Engineer: The target is the co-chaperone DjlA N-terminal domain-containing protein from Maribacter: MNFEISEKLAIVKVIDALIHADGIVHNGEIHAFGKLMKILDFDANFLIQARFLETEQSISMVRNFSQEKKDMLENLMAEMAKADGFVHQKEIDMMENVLSAIKLQMHSSV

The starting nanobody is: QVQLVESGGGLVQAEGSLRLSCLVSGDPFSSSLTGWYRQAPGKQREFVARINSIRIVRYADSVRGRFTISKDNSKKTLYLQMGSLQPEDTAVYYCRLLHRRSYWGQGTQVTVSS

In silico complex, binder last:
């Protein structure tokens, strides 16, 4: 399953906004964001474009993803949390908050 | 190519226990979202449990407290420990691995008799 370009932009915007929600950005999160961009096949032009998106519209698009796309997003965020080679409880807590904030389904019929 | 092989199903009496295993060949097991689904006759396949690459687990409400999902990255094996089994748990259980796309096993039958 591949994401469309507009979907990739929305994902990046949502994750960036949620990472910055408490006003503190850690070096591990910066490195994780770089890995996310590589996994999504994202270059600097797409990052510039994501900055012009509205956060609320990006959240709405992500919430409307199919369950398979939401599952792929969960896996990408798990990879992002591992980006410093080490998973802390803080990163687990942050990922759970991110998943809750975008209302990913925790169970479903497929 | 990724292949998933389930094992450990069978016939068990109510209140019994089973442990399902899913052996994954190919990569990338440790970086994938993995889980279990089940399908009873005449019903749609339903979510049972999943574990992501940082070991965050989720369960369907119907199995919470009775089932435990786990994985062993070195053996590339996903497990489902099923306890307090009831006849309603009777289904074909499928292993799923998600990495760029979904891969499914062929399923293992679990039958719980009263």
């Amino acid at each position: 399953m591949n994401f469309e370009i507009s979907e990739k932009l929305a994902i990046v915007k949502v994750i960036d906004a949620l990472i910055h929600a408490d006003g503190i950005v850690h070096n591990g999160e910066i490195h994780a964001f770089g890995k996310l961009m590589k996994i999504l096949d994202f270059d600097a032009n797409f990052l510039i474009q994501a900055r012009f998106l509205e956060t609320e519209q990006s959240i709405s698009m992500v919430r409307n993803f199919s369950q398979e796309k939401k599952d792929m997003l969960e896996n990408l965020m798990a990879e992002m949390a591992k980006a410093d080679g080490f998973v802390h409880q803080k990163e687990i807590d942050m990922m759970e908050n991110v998943l809750s904030a975008i209302k990913l389904q925790m169970h479903s019929s497929v | 190519q990724v292949q998933l092989v389930e094992s450990g199903g069978g016939l068990v009496q109510a209140e019994g226990s089973l442990r399902l295993s899913c052996l994954v060949s190919g990569d990338p097991f440790s970086s994938s979202l993995t889980g279990w689904y089940r399908q009873a006759p005449g019903k749609q396949r339903e979510f049972v449990a999943r574990i992501n690459s940082i070991r965050i687990v989720r369960y369907a409400d119907s199995v919470r407290g009775r089932f435990t999902i786990s994985k062993d990255n070195s053996k590339k094996t996903l497990y489902l420990q099923m306890g307090s089994l009831q006849p309603e748990d009777t289904a074909v259980y499928y292993c799923r691995l998600l990495h760029r796309r979904s891969y499914w096993g062929q399923g293992t039958q679990v039958t719980v008799s009263s």

Analyst: Every structure and binding outcome here comes from computation, not experiment.

Engineer: Is the binder worse after serine 53 to isoleucine and histidine 99 to tyrosine? Ser53 hydrogen-bonds to target Glu79, and His99 grazes target Asn75.

Analyst: No, predicted binding is about the same, so the start remains the incumbent. Ile53 rests against target Ala78 and Glu79, perhaps offsetting the lost bond, while Tyr99 stays peripheral.

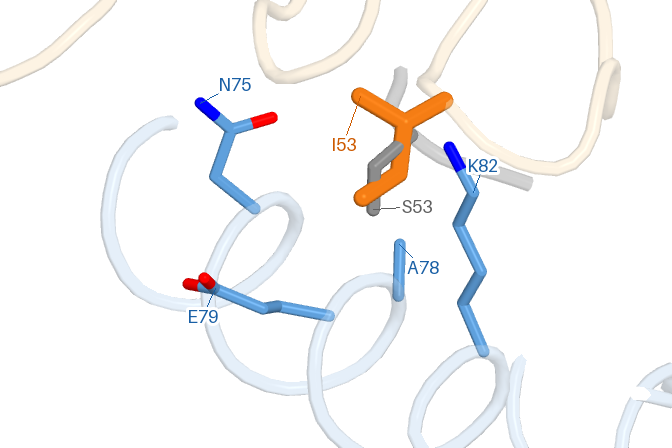
Serine 53 to isoleucine near target Ala78 and Glu79, with the old side chain gray, the new orange and target residues blue. Only one of the repeated predictions is pictured each time, with dashes for its possible hydrogen bonds; the discussion ignores those that don't recur across predictions.

Engineer: Is a design with isoleucine 54 to leucine and arginine 96 to isoleucine stronger or weaker? Ile54 sits against target Ala78, Lys82, Val87 and Met95; Arg96 salt-bridges target Asp71.

Analyst: Far weaker, by prediction. No reliable pose emerges, so losing the charge pair and disturbing a hydrophobic fit are only possible causes.

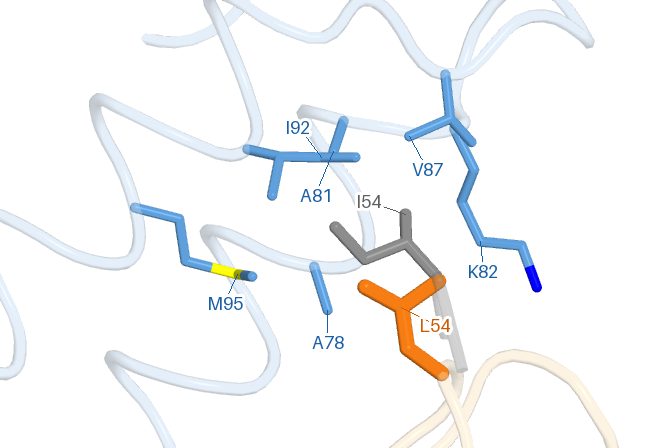
Isoleucine 54 to leucine near target Ala78, Val87 and Met95.

Engineer: If I introduce arginine 101 to glutamate and serine 102 to isoleucine in CDR3, does binding go down? Arg101 brushes target Glu68, and Ser102 hydrogen-bonds to it.

Analyst: No, predicted binding goes up, making this the incumbent. Ile102 lies against target Glu68, Glu101 grazes target Met1, and binder Leu98 gains target Asn75. Added nonpolar contact may help, though neither mutation is isolated.

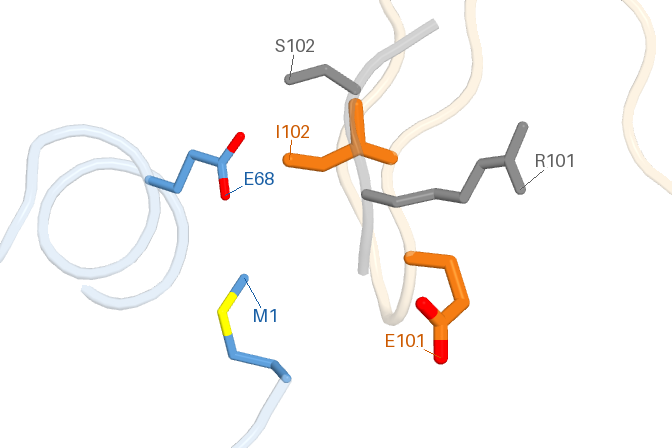
Serine 102 to isoleucine and arginine 101 to glutamate near target Met1 and Glu68.

Engineer: How do leucine 98 to glycine and isoleucine 102 to serine look? Leu98 covers target Asp71, Met72 and Asn75, and Ile102 meets target Glu68.

Analyst: Very poor; modelled binding deteriorates sharply. The pose is uncertain, but removing two hydrophobic side chains plausibly strips CDR3 of its grip.

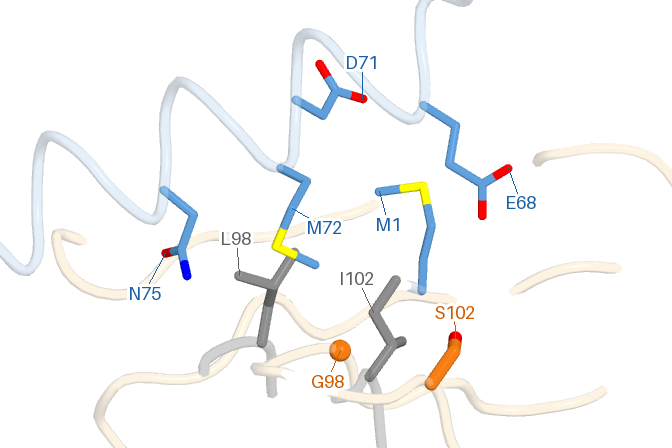
Leucine 98 to glycine and isoleucine 102 to serine near target Glu68, Asp71 and Met72.

Engineer: Is the binder predicted to be better with serine 32 to glycine, arginine 58 to tyrosine and leucine 98 to valine? Ser32 skims target Asn75, Arg58 sits near target Lys103, and Leu98 contacts target Asp71, Met72 and Asn75.

Analyst: Yes, predicted better, and all three carry forward. Tyr58 leans on target Gln105, Val98 keeps target Asp71 and Met72, and Gly32 stays marginal. Binder Arg50 loses its bridge to target Asp71 but settles against Glu74 and Leu104. Relieving repulsion between positive charges at binder position 58 may contribute.

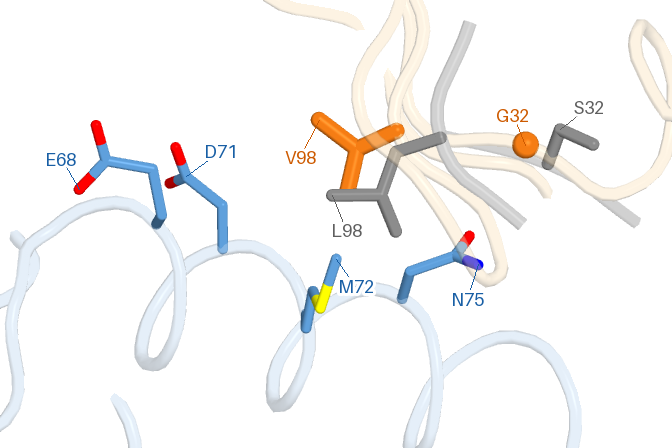
Leucine 98 to valine and serine 32 to glycine near target Asp71, Met72 and Asn75.

Engineer: Would glycine 32 to serine and arginine 100 to tyrosine be a step backward? Gly32 grazes target Asn75; Arg100 salt-bridges target Glu79 and shares a backbone hydrogen bond with target Met1.

Analyst: Yes, predicted binding worsens. Ser32 remains marginal, and Tyr100 only brushes target Met1 and Met72. Losing both of the arginine's interactions is the likely cost, since neutral tyrosine cannot replace a charge pair.

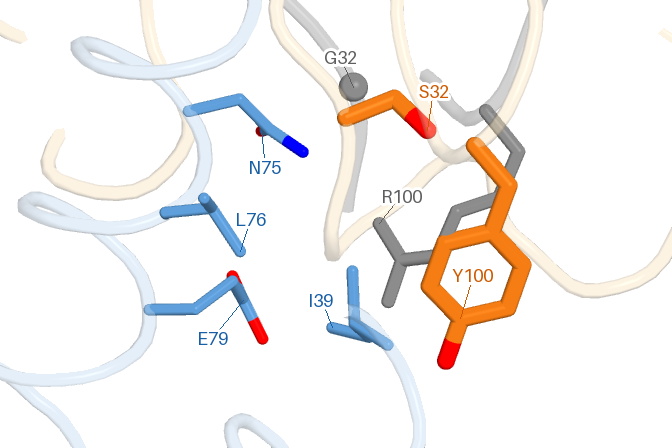
Arginine 100 to tyrosine and glycine 32 to serine near target Asn75 and Glu79.

Engineer: Is the binder worse after asparagine 52 to phenylalanine, tyrosine 58 to histidine and isoleucine 102 to serine? Asn52 hydrogen-bonds to target Glu74, Tyr58 touches target Gln105, and Ile102 covers target Glu68 and Met72.

Analyst: Yes, it is predicted to bind far worse. Phenylalanine cannot supply asparagine's hydrogen bond, but without a dependable pose the cause stays open.

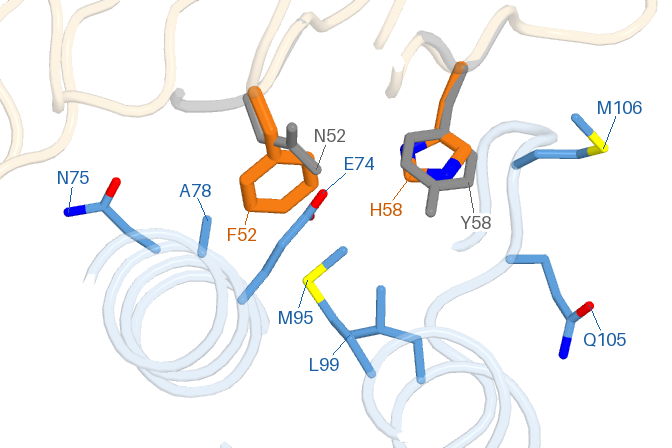
Asparagine 52 to phenylalanine and tyrosine 58 to histidine, overlaid on the earlier pose near target Glu74 and Gln105.

Engineer: Is a design with tyrosine 58 to leucine and histidine 99 to arginine stronger or weaker? Tyr58 meets target Gln105, and the incumbent's His99 hydrogen-bonds to target Glu79.

Analyst: Much weaker in the predictions. Leu58 shifts to target His107, Arg99 merely skims target Met72 and Asn75, and binder Arg100 loses its bond to target Met1. Lost hydrogen bonds may loosen CDR3.

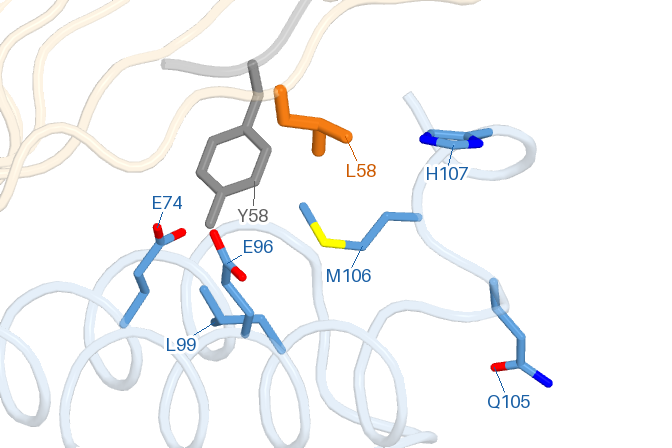
Tyrosine 58 to leucine near target Gln105 and His107.

Engineer: If I introduce arginine 50 to lysine and serine 53 to glutamate in CDR2, does binding go down? Arg50 salt-bridges target Glu74 and touches target Leu104; Ser53 has only glancing contacts.

Analyst: Yes, computed binding drops steeply. Lys50 bridges target Asp71 and Glu74, and Glu53 reaches target Glu79 and Lys82. However, backbone bonds to target Lys82 and Met1 disappear, which may outweigh those gains.

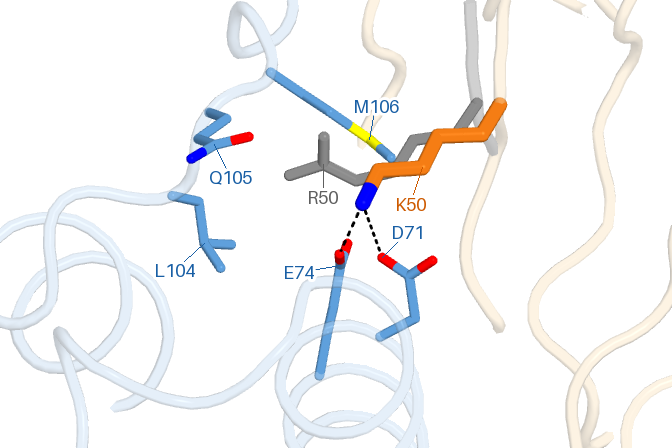
Arginine 50 to lysine near target Asp71, Glu74 and Leu104.

Engineer: How do serine 31 to lysine and asparagine 52 to histidine look? Ser31's backbone hydrogen-bonds to target Asn75, and Asn52 bonds to target Glu74.

Analyst: Poor; predicted binding deteriorates greatly. His52 preserves the asparagine's contacts, but Lys31 loses its bond, and binder Ser30 loses one to target Lys82. That suggests CDR1 is displaced.

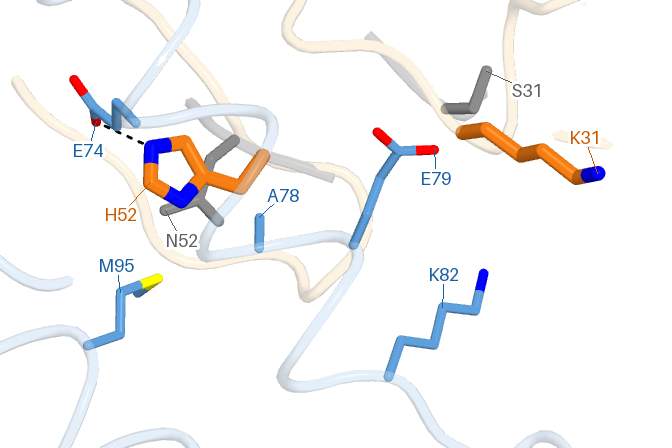
Asparagine 52 to histidine and serine 31 to lysine near target Glu74, Glu79 and Lys82.

Engineer: Is the binder predicted to be better with glycine 32 to serine, arginine 55 to tyrosine and tyrosine 58 to arginine? Gly32 brushes target Asn75, Arg55 has no lasting contact, and Tyr58 meets target Gln105.

Analyst: No, predicted worse. Ser32 stays marginal, and neither Tyr55 nor Arg58 holds the target. Binder Arg50 regains target Asp71 but stops packing against Glu74 and Leu104, so reduced CDR2 packing may be responsible.

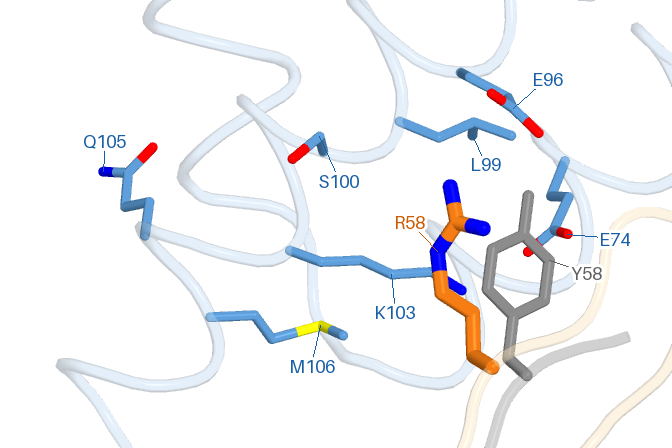
Tyrosine 58 to arginine near target Lys103 and Gln105.

Engineer: Would tyrosine 58 to histidine and valine 98 to glutamate be a step backward? Tyr58 touches target Gln105, and Val98 sits against target Asp71 and Met72.

Analyst: Yes, modelled binding worsens severely. No trustworthy pose results, though glutamate beside target Asp71 would plausibly be repelled.

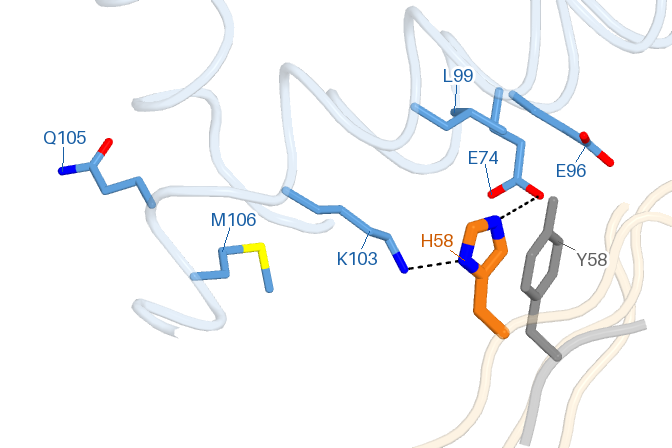
Tyrosine 58 to histidine near target Leu99, Gln105 and Met106.

Engineer: Is the binder worse after serine 30 to histidine, isoleucine 54 to methionine and valine 98 to alanine? Ser30's backbone bonds to target Lys82, Ile54 contacts target Ala78, Lys82, Val87 and Met95, and Val98 covers target Asp71 and Met72.

Analyst: Yes, predicted binding is far worse. His30 and Ala98 make only faint contacts, while Met54 trades target Lys82 and Val87 for Ala81 and Ile92. Alanine may be too small, but any of the three could contribute.

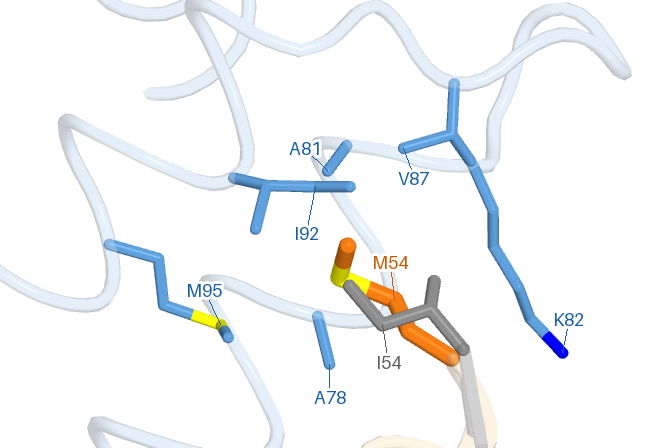
Isoleucine 54 to methionine near target Ala78, Ile92 and Met95.

Engineer: Is a design with proline 28 to isoleucine and serine 53 to isoleucine stronger or weaker? Pro28 has no consistent contact; Ser53 skims target Asn75, Ala78, Glu79 and Lys82.

Analyst: Stronger, by prediction, and it becomes the incumbent. Ile53 lies against target Ala78 and Glu79, Ile28 stays unengaged, and binder Val98 gains a backbone bond to target Asn75. Ile53 brought no net gain alongside Tyr99 earlier, so its benefit may depend on context, or removing proline may matter.

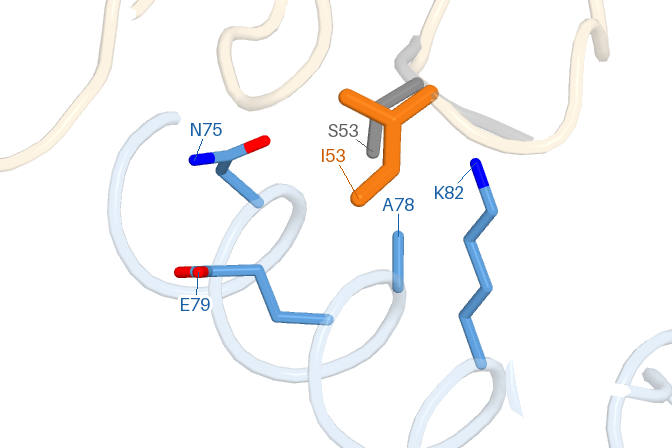
Serine 53 to isoleucine near target Ala78 and Glu79.

Engineer: If I introduce isoleucine 54 to leucine and histidine 99 to asparagine, does binding go down? Ile54 contacts target Ala78, Val87 and Met95; His99 now only grazes the target.

Analyst: Yes, predicted binding plunges. Leu54 adds target Ala81 and Lys82, and Asn99 stays peripheral, but CDR3 loses hydrogen bonds to target Asn75 and Met1. Either mutation might shift how the binder sits.

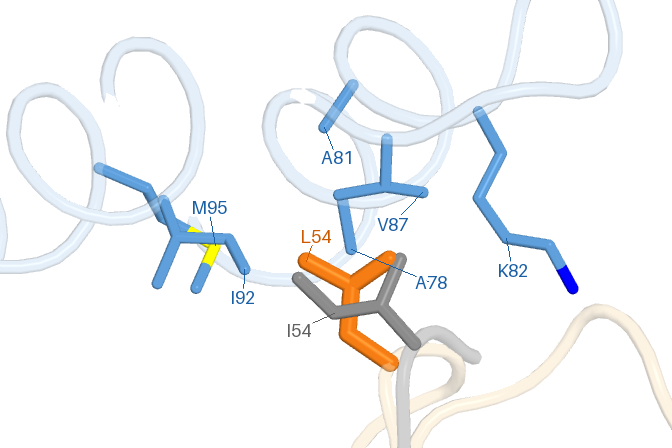
Isoleucine 54 to leucine near target Ala81, Val87 and Met95.

Engineer: How do arginine 50 to tyrosine, isoleucine 54 to methionine and tyrosine 58 to histidine look? Arg50 salt-bridges target Glu74, Ile54 covers target Ala78, Val87 and Met95, and Tyr58 now rests on target Leu99 and Met106.

Analyst: Very poor; computed binding falls heavily. Tyr50 hydrogen-bonds to target Glu74, Met54 retains only target Ala78, and His58 disengages. Losing both charge pairing and hydrophobic contact probably explains it.

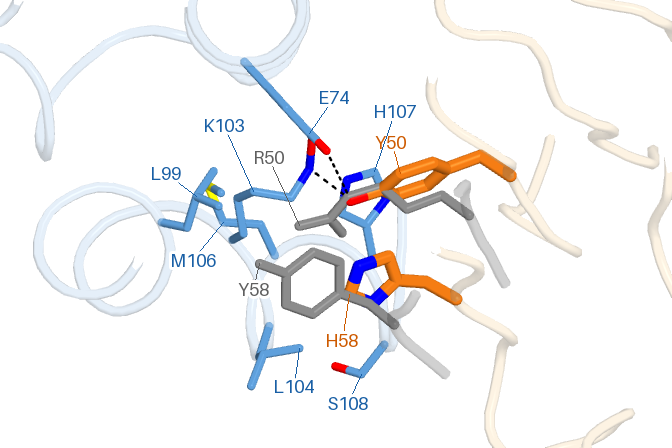
Arginine 50 to tyrosine and tyrosine 58 to histidine near target Glu74, Leu99 and Met106.

Engineer: Is the binder predicted to be better with serine 31 to leucine and leucine 33 to threonine? Both CDR1 backbones bond to target Asn75, and Leu33 covers target Asp71, Glu74 and Asn75.

Analyst: No, predicted worse. Both bonds survive and Thr33 adds another to target Asn75, but that seemingly cannot replace the larger leucine's packing.

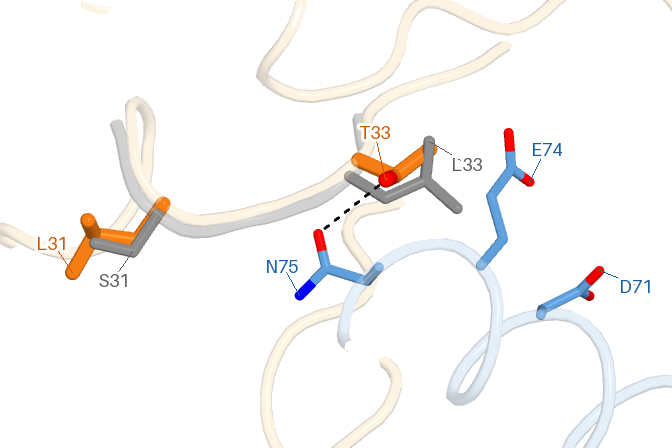
Leucine 33 to threonine and serine 31 to leucine near target Asp71, Glu74 and Asn75.

Engineer: Which design is best overall?

Analyst: The incumbent, carrying Ile28, Gly32, Ile53, Tyr58, Val98, Glu101 and Ile102, has a confidently modelled interface and is predicted to bind far better than the start: QVQLVESGGGLVQAEGSLRLSCLVSGDIFSSGLTGWYRQAPGKQREFVARINIIRIVYYADSVRGRFTISKDNSKKTLYLQMGSLQPEDTAVYYCRLVHREIYWGQGTQVTVSS

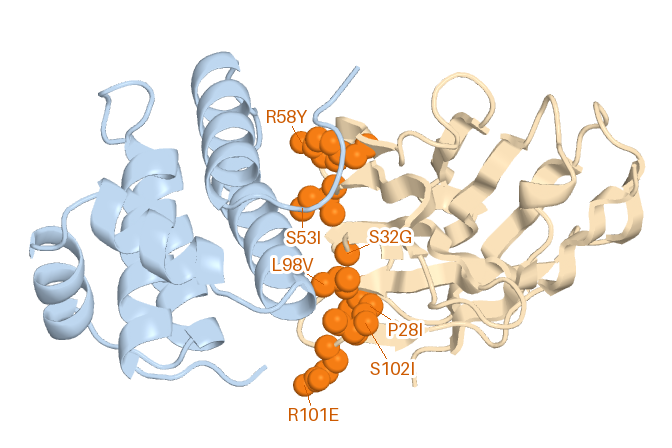
The final complex, with the target pale blue, the binder pale orange and mutated side chains as orange spheres.

Engineer: What does this target want from a binder?

Analyst: The predictions favor positive charges facing its acidic helical surface: binder Arg50, Arg96 and Arg100 pair with target Glu74, Asp71 and Glu79, respectively. They also favor hydrogen bonds from binder Asn52 to target Glu74, and from the binder backbone at 31, 33 and 98 to target Asn75.

Around those, they favor fitted hydrophobic side chains on the binder: Leu33, Val98 and Ile102 along the helical face, Ile53 and Ile54 around target Ala78, and aromatic Tyr58 against target Leu99 and Met106.

Because mutations come in groups, individual roles remain inferences. Still, the predictions disfavor designs that replace binder Arg50, Asn52, Ile54 or Tyr58, even conservatively, put tiny or acidic residues at 98, or trade packing at 33 or 102 for small polar side chains.